# Side-chain replacements in a nanobody against a HigA antidote protein

The target is a HigA-family addiction module antidote protein from unclassified Xanthomonadales.

Target sequence, possibly a single domain: MATINKQRPPVHPGDILAEEFLLPMHMSQYRLAKECQMSPRHVNELVKRLRAVTAPTALALGKFFGVDPQWWMNLQSHYELELARRSTVVAKKVARVKPFANAA

Starting nanobody, numbered sequentially rather than by an antibody scheme: EVQLVESGGGLVQAGESLRLSCAASGSISNIIISGWYRQPPGKQREGVAAIVGSGNKFYAESVKGRFAISKANAKNTVYLQMNSLRPEDTAVYYCKVLVDIESYWGQGTQVTVSS

Modelled complex:
Amino acid sequence: MATINKQRPPVHPGDILAEEFLLPMHMSQYRLAKECQMSPRHVNELVKRLRAVTAPTALALGKFFGVDPQWWMNLQSHYELELARRSTVVAKKVARVKPFANAA
Amino acid sequence: EVQLVESGGGLVQAGESLRLSCAASGSISNIIISGWYRQPPGKQREGVAAIVGSGNKFYAESVKGRFAISKANAKNTVYLQMNSLRPEDTAVYYCKVLVDIESYWGQGTQVTVSS
């Protein structure tokens, strides 16, 4: 029986960078790398969901695009939580954690 | 949730102008970027123009100098002024906004440019 309520993949900040910024602006990864003082490999790894947005990256992207760097960090945090919620390894560890009132 | 309503599409002749509007309503906290996309007949949807919260504007090369994006923050509305229209601008035009981490799309408005 097919899964009825299949969740979408968690949105990575690299997806947002590619789909919401680079694509509509017709901007290459190479140009973005140059403008943001990042290597082309760094940008490619972001777009491919292989690299996290760190604070220095958030500052560069925020300045270049005119978007609050905190927002880039929020995207990264949201992605990490969503990914962790879907991890069976993490779920097993969290299942052992008792709420404060029960731990006492 | 956010709802988007596009308007301003229609049938025009080459060289004429149209102005599209996209009004956002609902729980609108922080619009990061608003944009216009279009889907020509039988082709994939493509970006046309975008405006970020700071006011910076970006355009596809094919429309640069002819189209102008703008916004009215008080009305949560983004506009696309389309001048010197060409038959190749014929498409369904969609507005899209990114609010926090969620993208919302309008249902689209048809623009048809006849020669």

All structures here are computed, and every gain, loss or retention of binding is a prediction, not a measurement.

## p.Ile32Leu

Does p.Ile32Leu gain or lose affinity relative to the template, our best design so far and initially the starting nanobody? It is predicted to lose a great deal.

The binder's Ile32, in CDR1, rests against target Val67 and Trp71. Leucine is just as hydrophobic but branches farther from the backbone, so shape may matter here. The variant cannot be placed reliably on the target, which leaves that explanation tentative. We keep isoleucine.

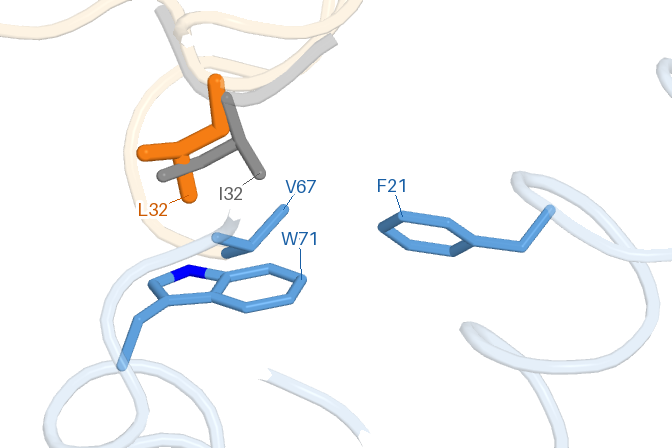
The p.Ile32Leu variant laid onto the earlier pose, with the old side chain gray, the new one orange, and target Phe21, Val67 and Trp71 blue. Each close-up shows one of several predicted models, with close polar atoms joined by dashes; the text counts only contacts that most of the models share.

## p.Ile32Leu/p.Phe58Tyr

If we introduce p.Ile32Leu/p.Phe58Tyr, does binding go down? Yes, predicted binding drops.

The second replacement adds a hydroxyl to the CDR2 ring that lies against target Met25. Again the binding position is uncertain, so we cannot say what either new side chain touches. The template stays.

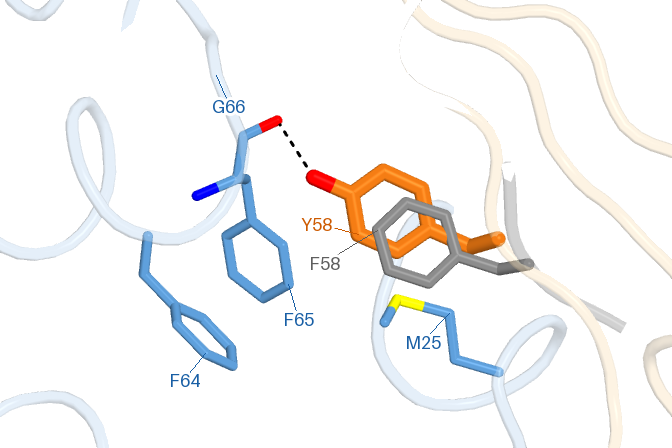
The p.Phe58Tyr replacement with target Met25, Phe64, Phe65 and Gly66.

## p.Ile32Tyr/p.Phe58Met

Does p.Ile32Tyr/p.Phe58Met bind less or more avidly than the template? Less avidly, by prediction.

A bulky ring replaces the isoleucine facing target Val67 and Trp71, and a flexible chain replaces the ring facing target Met25. Either could spoil the fit, but without a trustworthy model of the complex we cannot tell. Neither is kept.

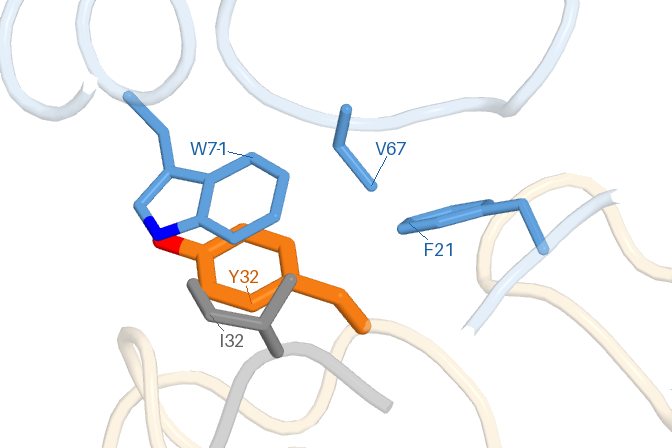
The p.Ile32Tyr replacement with target Phe21, Val67 and Trp71.

## p.Asp100Tyr

Can you tell whether p.Asp100Tyr loses or gains affinity? It gains predicted affinity.

In CDR3, the binder's Asp100 offers only a backbone hydrogen bond to target Trp71. Tyrosine keeps that bond and lays its ring against target Trp71 and Leu75, while the binder's Ile101 now reaches target Val11. A ring probably suits this hydrophobic helix face better than a charged carboxylate does. This variant becomes the template.

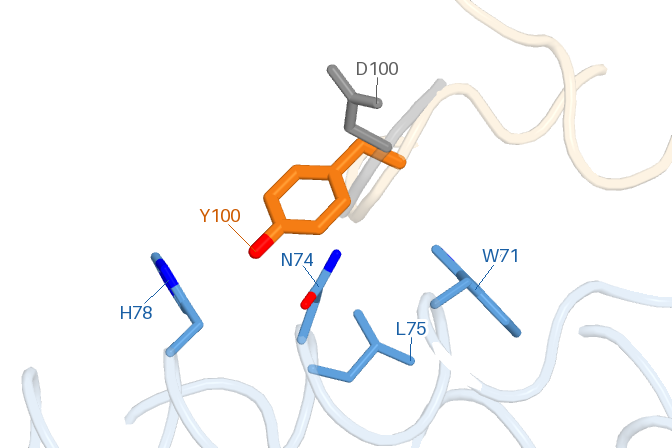
The p.Asp100Tyr replacement with target Trp71, Asn74, Leu75 and His78.

## p.Val52Ile/p.Tyr100Lys

So with p.Val52Ile/p.Tyr100Lys, does binding fall? Yes, it is predicted to fall steeply.

In CDR2, Val52 touches the target's Gly66–Val67 loop, whereas the larger isoleucine meets target Phe21, Met25 and Phe65 instead. Lys100 retains the backbone bond but gives up the ring's packing on target Trp71 and Leu75, and the binder's Ile101 loses target Val11. Uncovering that hydrophobic surface may contribute, though the two replacements cannot be separated. Both are dropped.

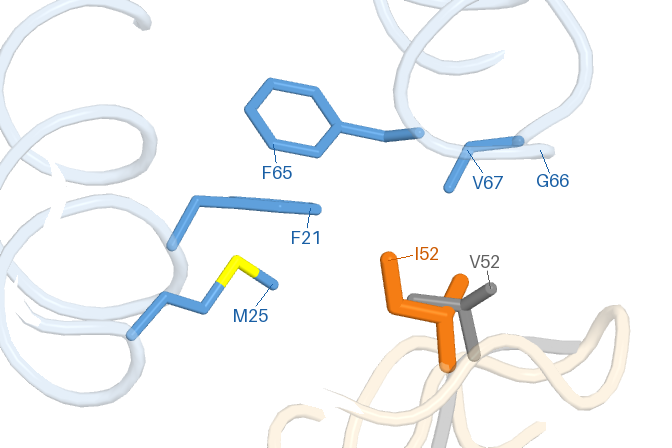
The p.Val52Ile replacement with target Phe21, Met25, Phe65, Gly66 and Val67.

## p.Ala50Ile/p.Val52Ser

Would p.Ala50Ile/p.Val52Ser hold the target less or more avidly? More avidly, in the computation.

The binder's Ala50 has no lasting contact, but isoleucine reaches target Pro24 and Met25. Ser52 still touches target Gly66 and adds hydrogen bonds to the backbone of target Phe65 and Gly66. The binder's Asn56 also settles against target Phe65 and bonds to the Phe64 backbone, and binder Ile32 picks up target Val67 again.

The pair seems to match two kinds of surface, putting hydrocarbon against hydrophobic side chains and a hydroxyl against exposed backbone at a helix end. They share the credit, and both enter the template.

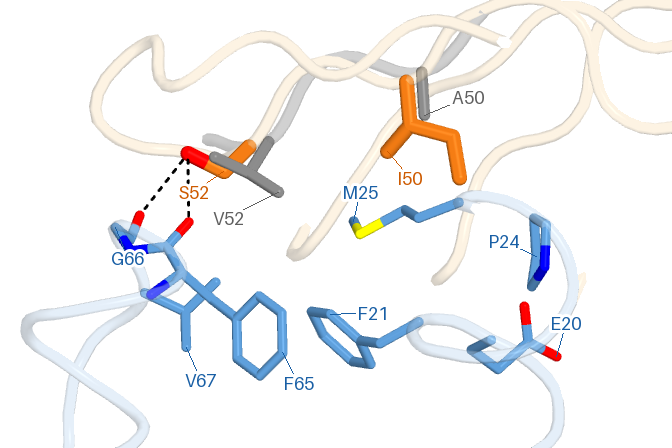
The p.Ala50Ile/p.Val52Ser replacements with target Pro24, Met25, Phe65, Gly66 and Val67.

## p.Phe58Ser/p.Lys96Asn

Is affinity gained or lost with p.Phe58Ser/p.Lys96Asn? The predicted loss is large.

The binder's Phe58 now spans target Met25, Met27 and Phe65, of which serine reaches only Met25. In CDR3, Lys96 forms a salt bridge with target Glu20, which the shorter, neutral asparagine hardly reaches. Both lost packing and lost charge pairing plausibly count, and the template is unchanged.

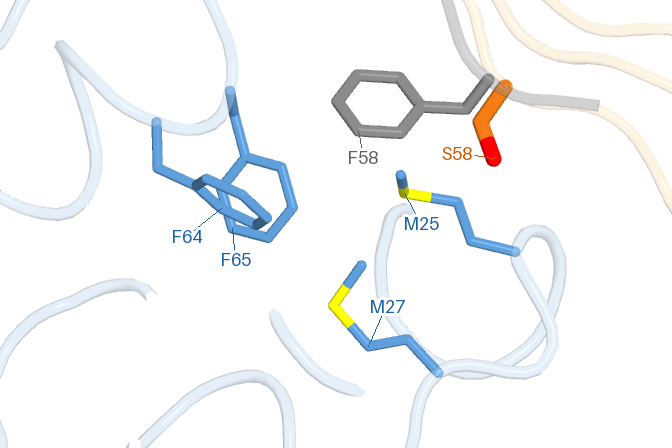
The p.Phe58Ser replacement with target Met25, Met27, Phe64 and Phe65.

## p.Gly53Ser/p.Ile101Met

If we make p.Gly53Ser/p.Ile101Met, does binding go down? No, predicted binding goes up.

The binder's Gly53 only grazes the target loop, while serine adds a hydrogen bond to the backbone of target Gly66. Met101 keeps isoleucine's contacts with target Val11 and His78 but lets go of Leu75, and binder Phe58 loses target Met27. The new bond is an appealing explanation, yet neither replacement is tested alone. We carry both forward.

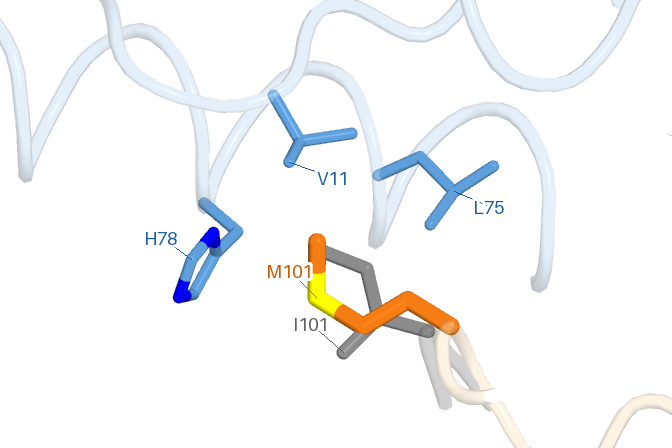
The p.Ile101Met replacement with target Val11, Leu75 and His78.

## p.Ile32Leu/p.Tyr100Asn

Does p.Ile32Leu/p.Tyr100Asn bind less or more avidly than this template? Far less avidly, as modelled.

The binder's Leu32 touches target Trp71 but misses Val67. Asn100 preserves the backbone bond to target Trp71 without tyrosine's packing there or on Leu75. Binder Phe58 and Met101 pick up target Met27 and Leu75, respectively, apparently too little to compensate. We keep neither replacement.

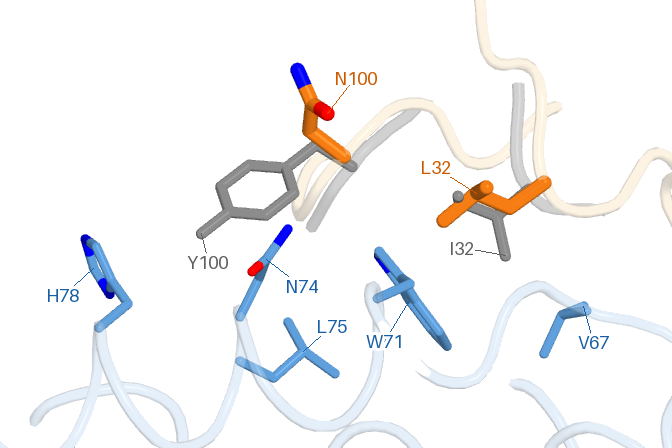
The p.Ile32Leu/p.Tyr100Asn replacements with target Val67, Trp71, Asn74, Leu75 and His78.

## p.Tyr100Val

What about p.Tyr100Val, does it lose or gain affinity? It loses predicted affinity.

Valine keeps the backbone bond to target Trp71 but packs against neither Trp71 nor Leu75, although binder Met101 takes up the Leu75 contact. This lone replacement suggests that hydrophobicity is not enough. Aspartate, lysine, asparagine and valine all make the bond, but only tyrosine also covers the helix face. Tyrosine stays.

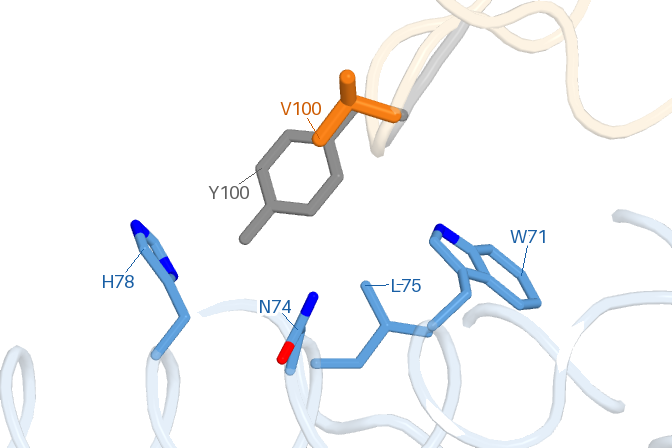
The p.Tyr100Val replacement with target Trp71, Asn74, Leu75 and His78.

## p.Ile32Leu/p.Phe58Val

Introduce p.Ile32Leu/p.Phe58Val, and does binding drop? Yes, sharply, according to the prediction.

The binder's Leu32 again misses target Val67, and Val58 keeps target Met25 but falls short of Phe65. Binder Ile33 loses target Glu20, and Ser53 loses its bond to target Gly66. A new backbone bond from framework Gly47 to target Pro24, and Met101's contact with target Leu75, seem poor compensation. The template stands.

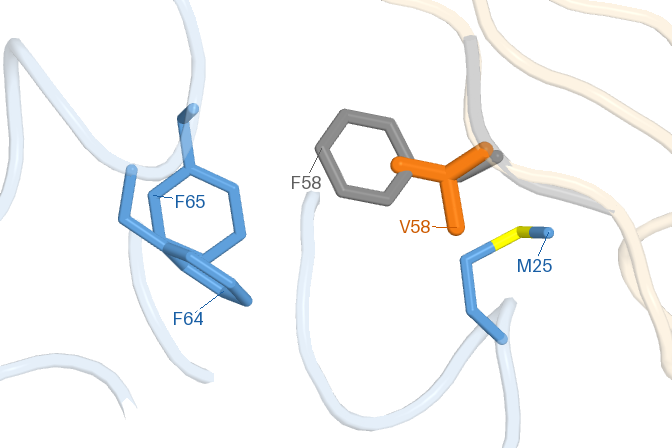
The p.Phe58Val replacement with target Met25, Phe64 and Phe65.

## p.Ile33Met/p.Phe58Ala

Will p.Ile33Met/p.Phe58Ala bind less or more avidly? It is expected to bind less avidly.

In CDR1, Met33 lies against target Glu20 and Phe21 just as isoleucine does. Ala58 retains target Met25 but loses Phe65. The contacts therefore point toward the missing ring, although a cost from the more flexible methionine cannot be excluded. Neither goes forward.

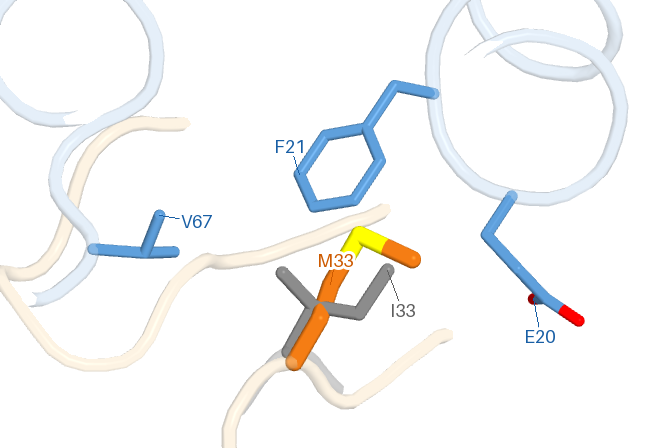
The p.Ile33Met replacement with target Glu20, Phe21 and Val67.

## p.Ser53Met/p.Asn56Val

Does p.Ser53Met/p.Asn56Val gain or lose affinity against the template? Neither, as predicted binding is about the same.

The binder's Met53 gives up serine's bond to target Gly66. Val56 still packs on target Phe65 and Gly66 but cannot make asparagine's bond to the Phe64 backbone. Binder Phe58 gains target Met27, while Tyr100 loses target Leu75. The contacts do not explain the tie, which cautions us against treating every hydrogen bond as essential. We retain the template.

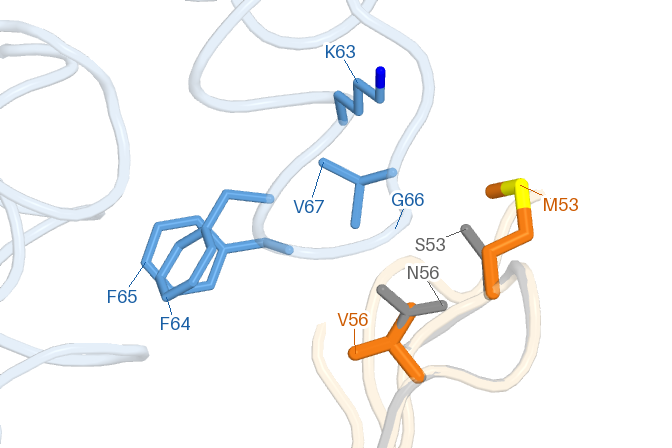
The p.Ser53Met/p.Asn56Val replacements with target Lys63, Phe64, Phe65, Gly66 and Val67.

## p.Ser52Val/p.Ser53Arg

So if we try p.Ser52Val/p.Ser53Arg, does binding go down? Yes, the computed drop is large.

Both binder serines lose their bonds to the target backbone. Val52 merely brushes target Phe21 and Phe65, and Arg53 scarcely meets Gly66. Binder Asn56 loses its hold on target Phe64, Phe65 and Gly66, while Tyr100 gains target Asn74. Since the previous variant tolerates losing Ser53, Ser52 may be the more important anchor, though arginine's bulk and charge could also hurt. Both serines stay.

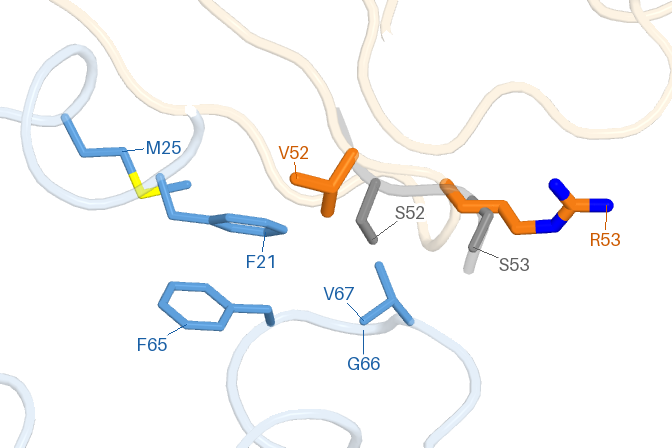
The p.Ser52Val/p.Ser53Arg replacements with target Phe21, Met25, Phe65, Gly66 and Val67.

## p.Ser54Thr/p.Leu98Ile

Is p.Ser54Thr/p.Leu98Ile a less or more avid binder? It is predicted to be much less avid.

In CDR2, Thr54 reproduces serine's packing and hydrogen bonds with target Gly66. In CDR3, Ile98 keeps target Glu20 but loses leucine's contact with Trp71. Binder Tyr100 also comes off target Trp71 and Leu75, and Ile33 off Glu20, although Met101 gains Leu75. Branching next to the backbone at position 98 may unsettle the neighboring ring, but threonine is not cleared of blame. We discard both.

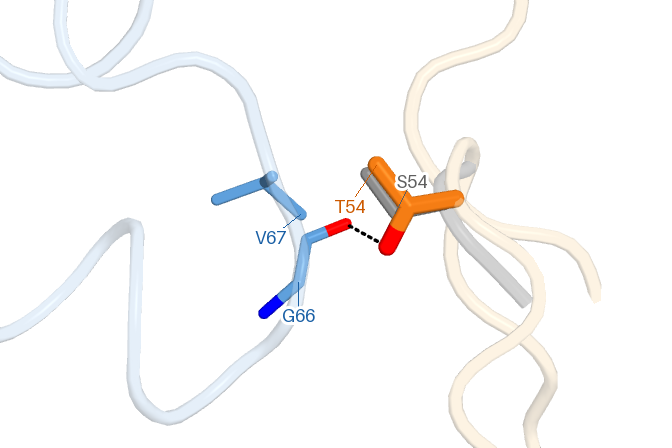
The p.Ser54Thr replacement with target Gly66 and Val67.

## p.Ile32Tyr/p.Asn56Met

Which way does affinity move with p.Ile32Tyr/p.Asn56Met? Predicted affinity falls.

The binder's Tyr32, like leucine, touches target Trp71 without Val67. Met56 keeps target Phe65 and Gly66 but lacks the bond to the Phe64 backbone. Binder Tyr100 gains packing and a hydrogen bond at target Asn74, while Ile33 loses target Glu20. That Phe64 bond was lost earlier without a net cost, so position 32 is the likelier culprit, though unproven. The template remains.

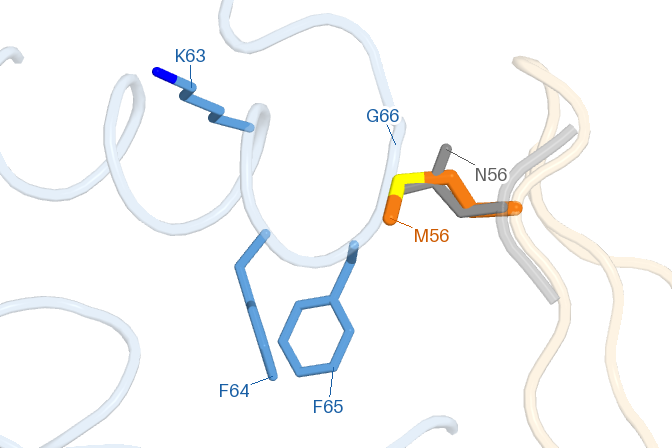
The p.Asn56Met replacement with target Lys63, Phe64, Phe65 and Gly66.

## p.Phe58Tyr/p.Leu98Val

With p.Phe58Tyr/p.Leu98Val, does binding decline? Yes, a heavy decline is predicted.

The binder's Tyr58 stays on target Met25 and trades packing on Phe65 for a bond to the Phe64 backbone. Val98 keeps target Glu20 and loses Trp71. Once more binder Tyr100 leaves target Trp71 and Leu75 as Met101 gains Leu75. Seeing this with both valine and isoleucine strengthens the inference that Leu98 supports the ring's placement. Neither replacement is adopted.

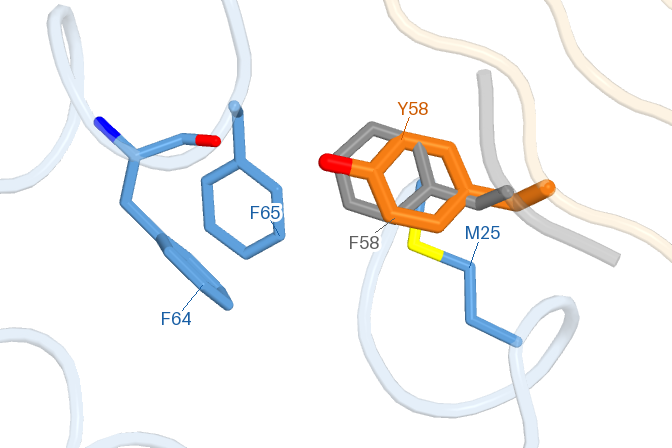
The p.Phe58Tyr replacement with target Met25, Phe64 and Phe65.

## p.Lys96Asn/p.Ser103His

Should p.Lys96Asn/p.Ser103His bind less or more avidly? Far less avidly, the prediction says.

Both CDR3 positions address target Glu20, Lys96 through a salt bridge and Ser103 through a hydrogen bond. Asparagine and histidine make only glancing contact with it. No other contacts change, so leaving the carboxylate without these partners is the probable cause, though we cannot divide the cost between them. We keep lysine and serine.

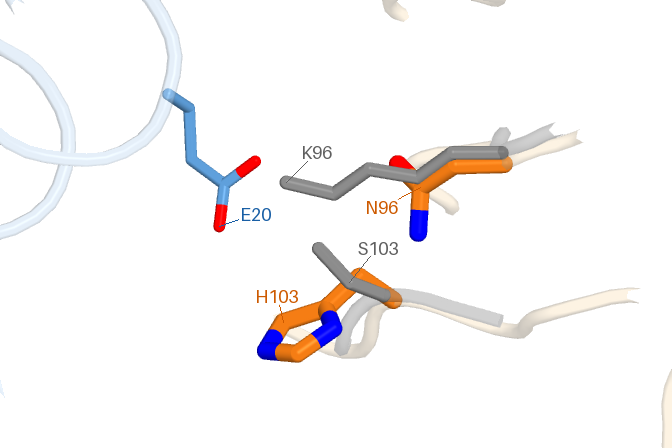
The p.Lys96Asn/p.Ser103His replacements with target Glu20.

## p.Ile33Val/p.Ser52Tyr

Can you say whether p.Ile33Val/p.Ser52Tyr gains or loses affinity? It is computed to lose a great deal.

The binder's shorter Val33 keeps target Phe21 but not Glu20. Tyr52 packs on target Phe21, Met25 and Val67 in place of serine's bonds to the backbone. Binder Ile50 loses target Met25, and Asn56 loses target Phe64 and Phe65. The ring probably crowds its neighbors, so its new contacts need not mean a better fit. The template is retained.

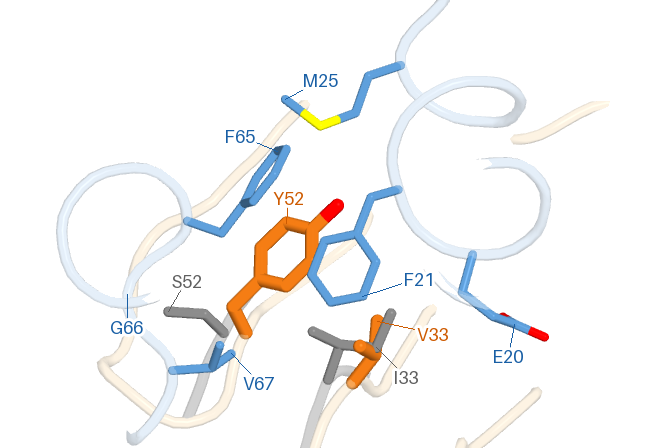
The p.Ile33Val/p.Ser52Tyr replacements with target Glu20, Phe21, Met25, Phe65, Gly66 and Val67.

## What the target asks of a binder

The best design overall carries p.Ala50Ile/p.Val52Ser/p.Gly53Ser/p.Asp100Tyr/p.Ile101Met. It is predicted to bind far better than the starting nanobody, with a confidently modelled interface.

Its sequence: EVQLVESGGGLVQAGESLRLSCAASGSISNIIISGWYRQPPGKQREGVAIISSSGNKFYAESVKGRFAISKANAKNTVYLQMNSLRPEDTAVYYCKVLVYMESYWGQGTQVTVSS

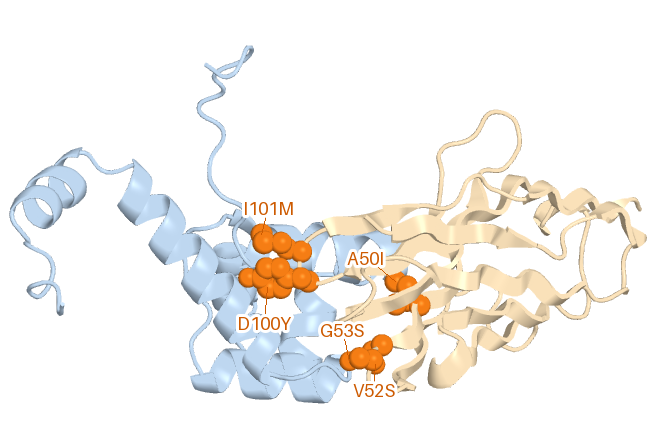
The final complex, with the target pale blue, the binder pale orange and the side chains that differ from the start as orange spheres.

Around target Trp71, the predictions favor hydrophobic side chains of particular shapes: Ile32, which also reaches target Val67, Leu98 alongside it, and a Tyr100 ring that extends to target Leu75. The binder's Met101 borders this patch at target Val11 and His78. Around target Phe21, Pro24, Met25 and Phe65, they favor packing from binder Ile33, Ile50 and Phe58, with framework Tyr37 also against Pro24.

Along the target's backbone from Phe64 to Gly66, they favor small polar side chains, especially binder Ser52, accompanied by Ser54 and the apparently more replaceable Ser53 and Asn56. At target Glu20, they favor the charge of binder Lys96 and the hydroxyl of Ser103.

The predictions argue against leucine or tyrosine at binder position 32, bulk at 52, shrinking the ring at 58, valine or isoleucine at 98, losing the ring at 100, and stripping target Glu20 of its partners. Most of these warnings come from paired replacements, and only those against leucine at 32 and losing the ring at 100 rest on changes made alone.